The target was a thioesterase domain-containing protein from Alphaproteobacteria.

Target sequence: MSENTPSKPQLVTEGAFANWSTWGNGSDPFETLTGPFYMKPLPEGGYICAFMPEERHCNGMGNIHGGCLMTFADFALFAHCHDYMNEQPCVTMQFESQFVGGAKAGLLIESTAEIVRATRTMLFVRGVLSQVSKPVLAYSAILKRIGM

Starting nanobody, numbered sequentially along the chain: QVQLVESGGGLVQAGGSLRLSCAASGRTSSIWQVGWFRQAQGKEREFVATIYLRVDVAYYTNSVKGRFTISRDDATNTVYLQMNSLKPEDTAIYYCAARLASTPVLTDDYDKVFYWGQGTQVTVSS

The predicted pose of the binder on its target:
Amino acid sequence: MSENTPSKPQLVTEGAFANWSTWGNGSDPFETLTGPFYMKPLPEGGYICAFMPEERHCNGMGNIHGGCLMTFADFALFAHCHDYMNEQPCVTMQFESQFVGGAKAGLLIESTAEIVRATRTMLFVRGVLSQVSKPVLAYSAILKRIGM
Amino acid sequence: QVQLVESGGGLVQAGGSLRLSCAASGRTSSIWQVGWFRQAQGKEREFVATIYLRVDVAYYTNSVKGRFTISRDDATNTVYLQMNSLKPEDTAIYYCAARLASTPVLTDDYDKVFYWGQGTQVTVSS
């Protein structure tokens, strides 16, 4: 059985996201395809998450695809919870979202979140995606720690 | 827990330039986003420009692109708005605003997510 430990995110060394980290540099195949998505620790603890959407992230109407937003939110769940995971594998057990506004390519999308409750096996999280000070997607989720 | 002080406003002829400053104090290491907004007499406050302090990204409203530049000096916790080629339509009170990284954007109401300075008057005469 292959190991179920999550890969460490890789440091970004150049560009607008220099000194941020990502799994979208090969270590996560889907985030490499759909991202890259970025995380950065905050001085007070916790993380902020962001990415720069491009035309390839758009739906046929020219807005950012809802699936892309949900994929970024799923990435952000793991990033926001990073310090609670102790490098143990986790899975998304429950995810729900409300699409509250459209988003456009070329404008930064960010996620902020709070961990509502952390138990021995579960993390209860809620957050919001926004673009240039406008809310885009509200989400909540449960991450479950899994053993090997 | 963040205080913002604007300076650099004044009276200028059309075509001229001004540089606004926004000096931040308090929990400055927690600031994620700084923006400039303006409010002309009888109108609603509008977005002018924003800069993100931990990623190399800045945005401008269409009417100021190419004329205004937002920049920062991290050593002094100051954000600048360089305003060139000023037009009478740029006349307004200019406000500096800051958002902490921990503040989620749950609303379109900027007053609920930003800390605000007192504003500085810019008057562009024709």

All structures were predicted, and each binding outcome was computed from the modelled interface rather than measured.

The first mutant combined Val55→Tyr in CDR2 with Val105→Ile in CDR3, and predicted binding was greatly reduced relative to the starting baseline. Binder Val55 had rested against target Ala16, Phe17 and Trp20, while binder Val105 had lain against target Ser130, Ser133 and Lys134. The mutant could not be placed reliably on the target. A tyrosine may have been too large for the hydrophobic patch that held valine, but its effect could not be separated from that of the isoleucine. Neither edit was kept.

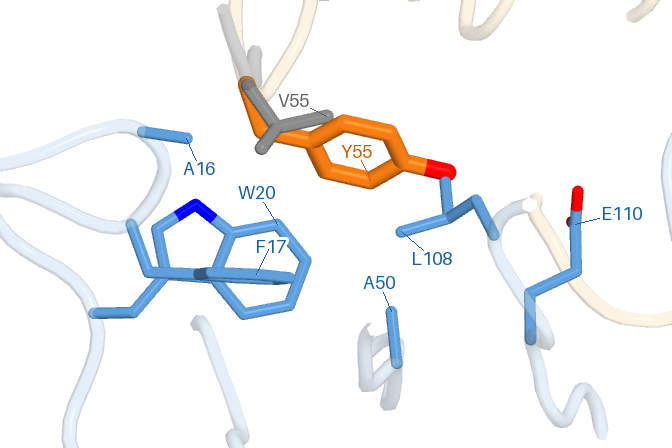
Val55→Tyr near target Ala16, Phe17 and Trp20, with the mutant laid onto the baseline pose, the old side chain in gray, the new one in orange and target residues in blue. Throughout, dashed lines are the polar contacts of just the one model drawn; the description keeps to bonds found in a majority of the models.

The single CDR2 edit Tyr52→Met reduced predicted binding. The tyrosine had leaned on target Leu108, and methionine kept that contact while also reaching target Val132. Nearby, however, binder Arg54 lost target Lys40 and binder Val55 lost target Ala16. The rigid ring may have supported the loop better than a flexible chain could, and Tyr52 was retained.

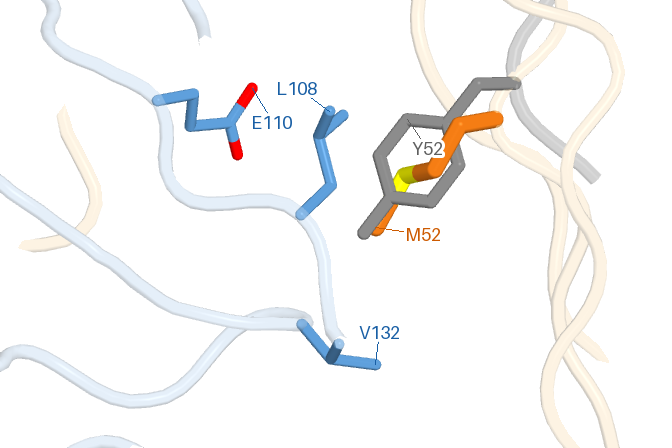
Tyr52→Met beside target Leu108, Glu110 and Val132.

With Tyr52→Trp, Arg54→Phe and Tyr59→Phe together in CDR2, predicted binding was sharply reduced. Binder Trp52 kept target Leu108, reached Val132 and formed a hydrogen bond to Glu110. Binder Phe54 preserved the arginine's backbone hydrogen bond to target Trp20 and its contacts with Lys40 and Pro43, and added Leu42. Binder Phe59 still met target Leu107 and Val132 but lost Leu108, including the hydrogen bond that tyrosine had made to its backbone. That loss, or strain from the bulky new rings, could have contributed, although the contacts did not explain so large a drop. The baseline stayed as it was.

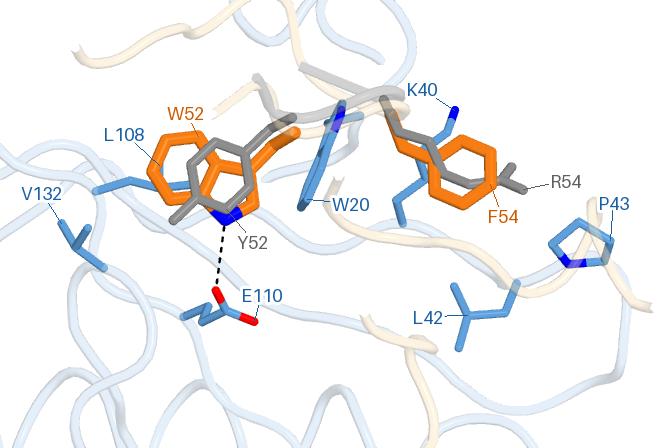
Arg54→Phe and Tyr52→Trp among target Trp20, Lys40, Leu42, Pro43, Leu108, Glu110 and Val132.

Pairing Tyr59→Arg in CDR2 with Pro104→Val in CDR3 greatly reduced predicted binding. Binder Tyr59 had covered target Leu107, Leu108 and Val132, whereas binder Pro104 had only grazed target Thr112. No dependable bound arrangement emerged for the mutant. A charged side chain plausibly suited that nonpolar patch poorly, and removing proline may also have loosened CDR3. Both edits were discarded.

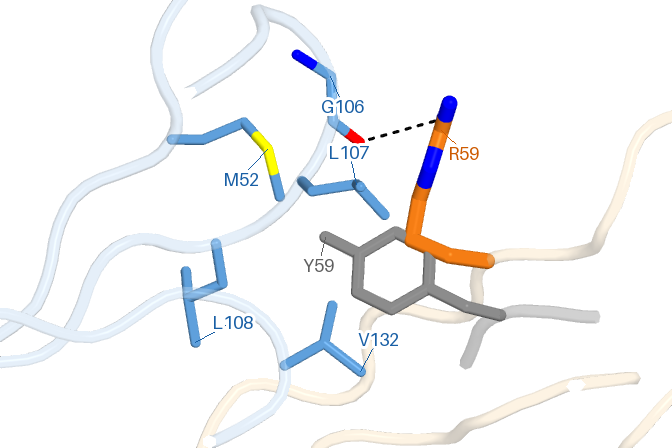
Tyr59→Arg near target Met52, Leu107, Leu108 and Val132.

The next mutant carried Arg54→His and Tyr59→Ala in CDR2 and Leu106→Ile in CDR3, and predicted binding was essentially unchanged. Binder His54 held on to target Lys40 and the backbone hydrogen bond to Trp20 but lost Pro43. Binder Ile106 met target Val128, as leucine had. Alanine at binder position 59 gave up the tyrosine's hydrogen bond and kept only a faint touch on target Leu107, while binder Phe47 gained contact with target Val132. Tyr59 was therefore dispensable in this combination, perhaps because Phe47 or the other edits compensated. The mutant was not carried forward.

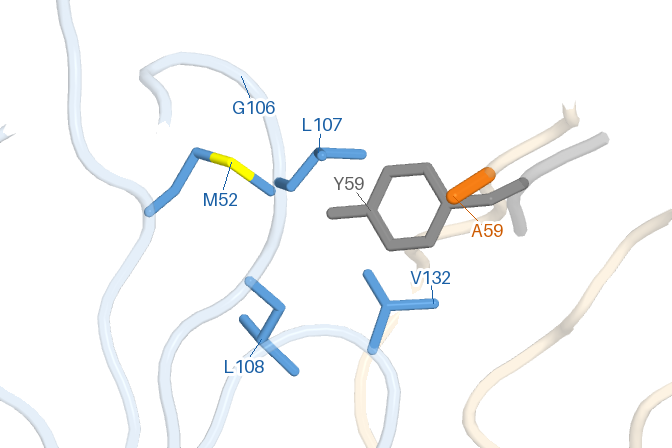
Tyr59→Ala facing target Leu107, Leu108 and Val132.

Made alone, Arg54→Leu in CDR2 improved predicted binding. Arginine had lain against target Lys40 and Pro43, with a backbone hydrogen bond to target Trp20. Leucine kept that bond and the Lys40 contact, and exchanged Pro43 for packing against Trp20 itself, although binder Val55 lost target Ala16. The gain probably came from setting a nonpolar side chain against the tryptophan, from removing a positive charge beside the lysine, or from both. This mutant became the baseline.

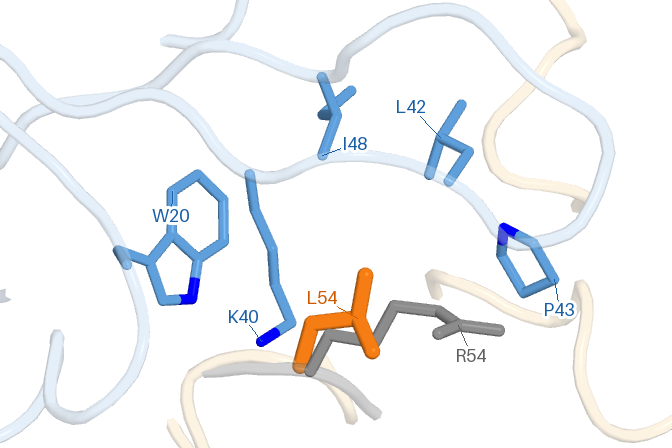
Arg54→Leu surrounded by target Trp20, Lys40, Leu42, Pro43 and Ile48.

When Val55→Ala and Tyr59→Phe in CDR2 and Val105→Leu in CDR3 were added to that baseline, predicted binding was strongly reduced. Binder Ala55 lost target Phe17 and only brushed Trp20. Binder Phe59 sat against target Met52 and Leu108, without the former hydrogen bond or the contacts with Leu107 and Val132. Binder Leu105 found no lasting partner where valine had met target Ser130, Ser133 and Lys134. Binder Leu54 and Val57 also lost their packing against target Trp20 and Met52, respectively. Such scattered losses suggested that the whole nanobody had shifted, though no single edit could be blamed. All three were dropped.

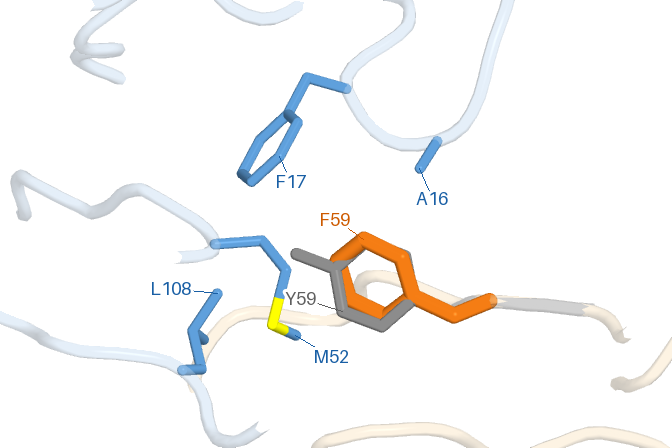
Tyr59→Phe near target Ala16, Phe17, Met52 and Leu108, with the baseline binder laid onto the mutant's pose.

Tyr52→Phe in CDR2, together with Asp108→Tyr and Phe114→Gly in CDR3, reduced predicted binding. Binder Phe52 kept target Leu108 and added Val132. Binder Tyr108 settled against target Ser133, where the aspartate had only skimmed Lys134 and Pro135. Glycine at binder position 114, however, gave up the phenylalanine's contact with target Ser133, and binder Gln33 lost its hydrogen bond to the same serine. Binder Leu54 and Val105 also parted from target Lys40 and Lys134, respectively. Replacing a ring with glycine may have destabilized the arrangement around the serine, but that edit was not tested alone. The baseline was retained.

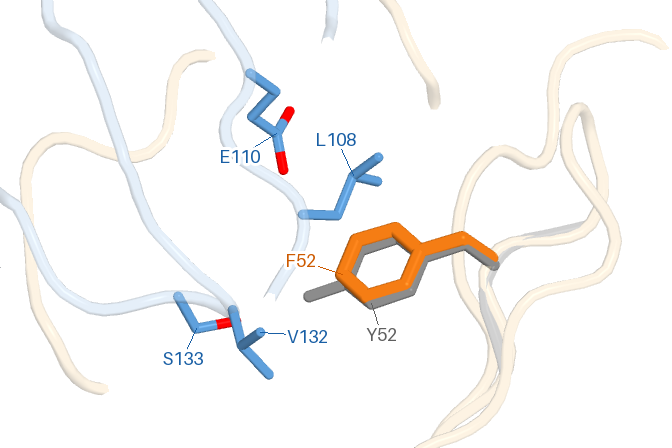
Tyr52→Phe alongside target Leu108, Glu110, Val132 and Ser133.

For the mutant bearing Ser30→His in CDR1 and Val55→Trp in CDR2, predicted binding was greatly reduced. In the baseline, binder Ser30 had formed a hydrogen bond to target Glu44, and binder Val55 had fitted against target Phe17 and Trp20. The mutant's placement was too uncertain for new contacts to be read. As with the earlier tyrosine, crowding by a large aromatic at position 55 was a reasonable suspicion, although histidine might have contributed. The pair was set aside.

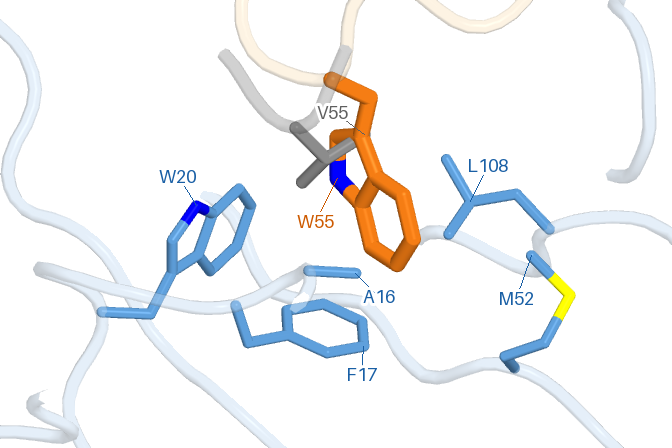
Val55→Trp near target Ala16, Phe17, Trp20, Met52 and Leu108.

Combining Leu54→Val and Tyr59→Trp in CDR2 with Ser102→Lys in CDR3 left predicted binding much reduced. Binder Val54 lost target Trp20 and Lys40, including the backbone hydrogen bond, and only grazed Leu42 and Pro43. Binder Trp59 lay against target Phe17, Met52 and Leu108, away from Leu107 and Val132. Binder Lys102 made no persistent contact, so no salt bridge replaced the serine's slight touch on target Glu44. Binder Phe47 and Tyr110 gained target Val132 and Lys134, respectively, while binder Trp32 and Val57 lost target Leu108 and Met52. The shorter valine and larger tryptophan may together have reseated CDR2 unfavorably, and none of the edits was kept.

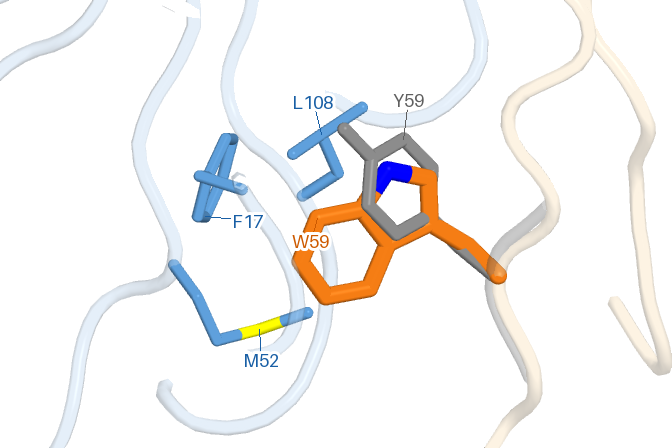
Tyr59→Trp beside target Phe17, Met52 and Leu108, with the baseline binder laid onto the mutant's pose.

After the lone CDR3 edit Arg99→Leu, predicted binding was about unchanged. Arginine had formed a salt bridge with target Glu110, whereas leucine made only glancing contact with target Ser133. Binder Leu54 also stopped packing against target Trp20. In return, binder Val55 and Asp56 both met target Ala16, the aspartate adding a hydrogen bond between the two backbones. Either these gains offset the losses or the salt bridge had contributed little. Arg99 stayed in the baseline.

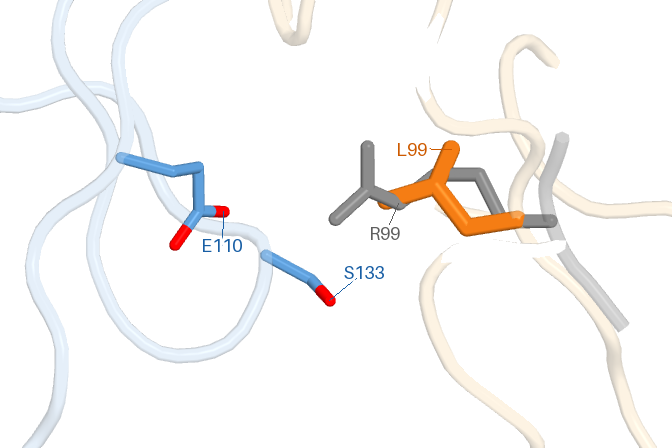
Arg99→Leu with target Glu110 and Ser133.

Ser30→Ile in CDR1 and Val113→Leu in CDR3 were then made together, and predicted binding was improved. Binder Ile30 traded the serine's hydrogen bond to target Glu44 for packing against Pro43 and Glu44. Binder Leu113 lightly touched target Ser133, where valine had had no consistent partner, and binder Val105 gained target Pro135. Covering the proline ring and the glutamate's carbon chain may have been worth more than a hydrogen bond for which water could compete, but the two edits were not separated. Both entered the baseline.

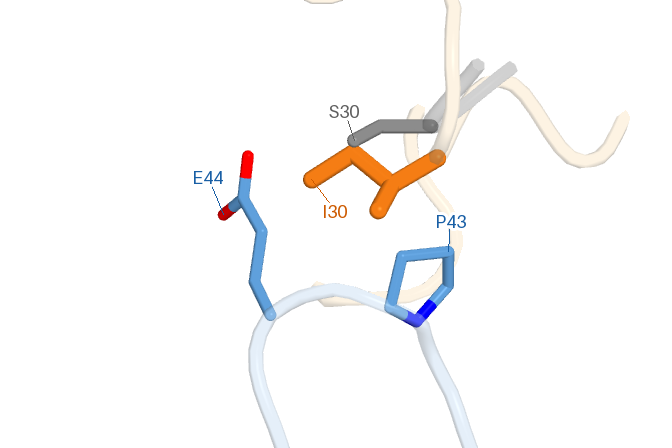
Ser30→Ile next to target Pro43 and Glu44.

A mutant with three CDR3 edits, Ser102→Asn, Leu106→Tyr and Thr107→Ser, showed improved predicted binding. Binder position 102 had no stable target contact before or after. Binder Tyr106 rested on target Val128 as leucine had, and binder Ser107 skimmed target Ser133 and Pro135 as threonine had. The contacts thus did not explain the gain, although a broader ring over the target strand or a better loop shape was possible. All three edits were carried forward.

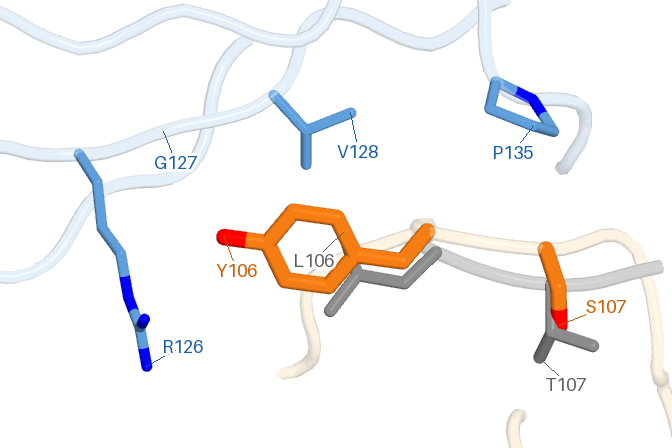
Leu106→Tyr and Thr107→Ser near target Arg126, Gly127, Val128 and Pro135.

With Tyr52→Gly as the only edit, predicted binding was severely reduced. The CDR2 side chain that had leaned on target Leu108 was gone, and the nanobody no longer took up a trustworthy position on the target. Glycine probably left a gap and made the loop more flexible. Together with the milder loss for methionine, this suggested that the tyrosine mattered more than its modest contact implied, and it remained in the baseline.

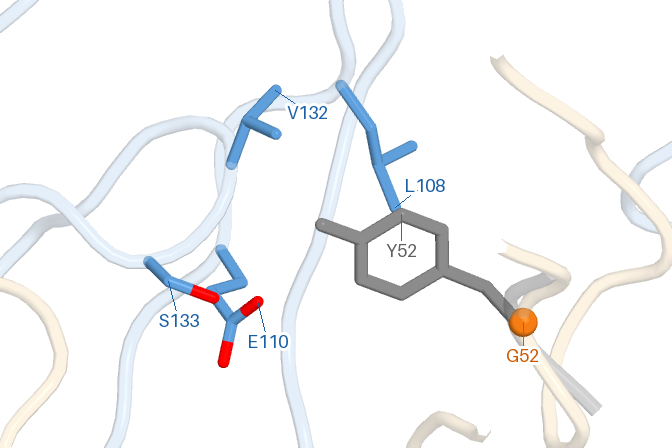
Tyr52→Gly near target Leu108, Glu110, Val132 and Ser133, with the mutant laid onto the baseline pose.

The CDR3 pair Asn102→Ser and Pro104→Leu reduced predicted binding. Neither residue at binder position 102 engaged the target consistently. Binder Leu104 pressed against target Thr112, Ala113 and Glu114, where proline had only brushed Thr112 and Val128. The added contact may have come at the cost of proline's restraint on the loop, or the asparagine may have had an indirect role. Neither edit was adopted.

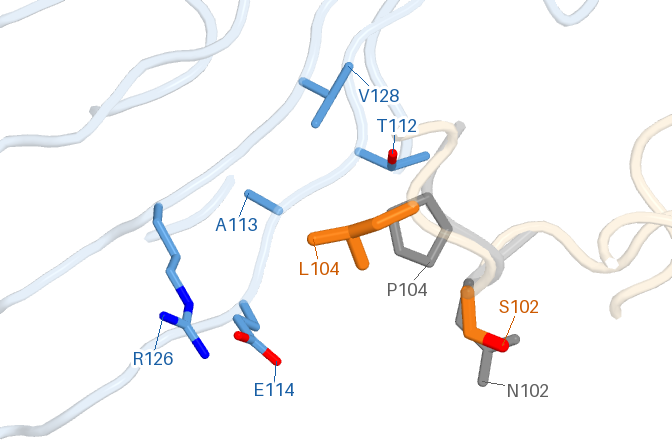
Pro104→Leu and Asn102→Ser with target Thr112, Ala113, Glu114, Arg126 and Val128.

The best design carried Ser30→Ile, Arg54→Leu, Ser102→Asn, Leu106→Tyr, Thr107→Ser and Val113→Leu. Its predicted binding was greatly improved over the start, and its interface was modelled with confidence.

Final sequence: QVQLVESGGGLVQAGGSLRLSCAASGRTSIIWQVGWFRQAQGKEREFVATIYLLVDVAYYTNSVKGRFTISRDDATNTVYLQMNSLKPEDTAIYYCAARLANTPVYSDDYDKLFYWGQGTQVTVSS

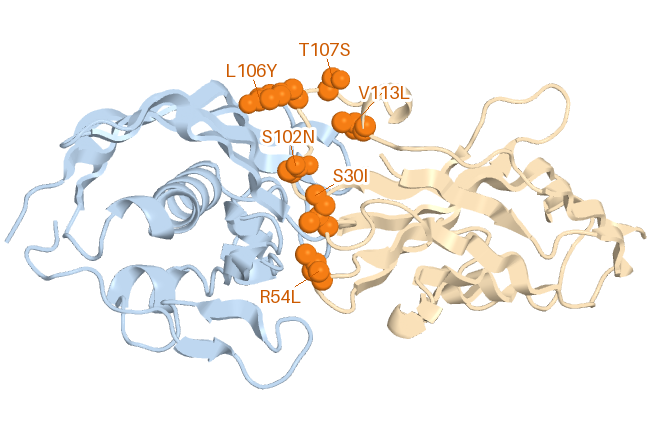
The whole final complex, with the target in pale blue, the binder in pale orange and the side chains that differ from the start as orange spheres.

Overall, the predictions favored a binder with closely fitted, largely nonpolar side chains in CDR2: leucine at 54 against target Trp20 and Lys40, valine at 55 against target Phe17 and Trp20, and tyrosine at 52 against target Leu108. Single edits supported the choices at 52 and 54 directly. Binder Tyr59 covered target Leu107, Leu108 and Val132. Alanine was tolerated in its place in one combination, whereas phenylalanine, tryptophan and arginine appeared only in combinations with much weaker predicted binding.

In CDR1, the favored design set Ile30 against target Pro43 and Glu44, with binder Arg27 forming a salt bridge to that glutamate. Binder Trp32 spanned target Trp20, Ile48, Leu108 and Glu110, and binder Gln33 formed a hydrogen bond to target Ser133, although neither was varied. In CDR3, it placed Val105 against target Ser130, Ser133 and Lys134, binder Tyr106 on target Val128, and binder Tyr110 and Phe114 around target Ser133. The salt bridge from binder Arg99 to target Glu110 appeared replaceable.

The predictions disfavored glycine or methionine at binder position 52. Less certainly, since these edits came with others, they also disfavored large aromatics or alanine at 55, valine or phenylalanine at 54, larger side chains at 105, and the loss of Pro104 or Phe114. Extra contacts alone did not reliably improve predicted binding, and the edits that fared best left most of the surrounding interface in place.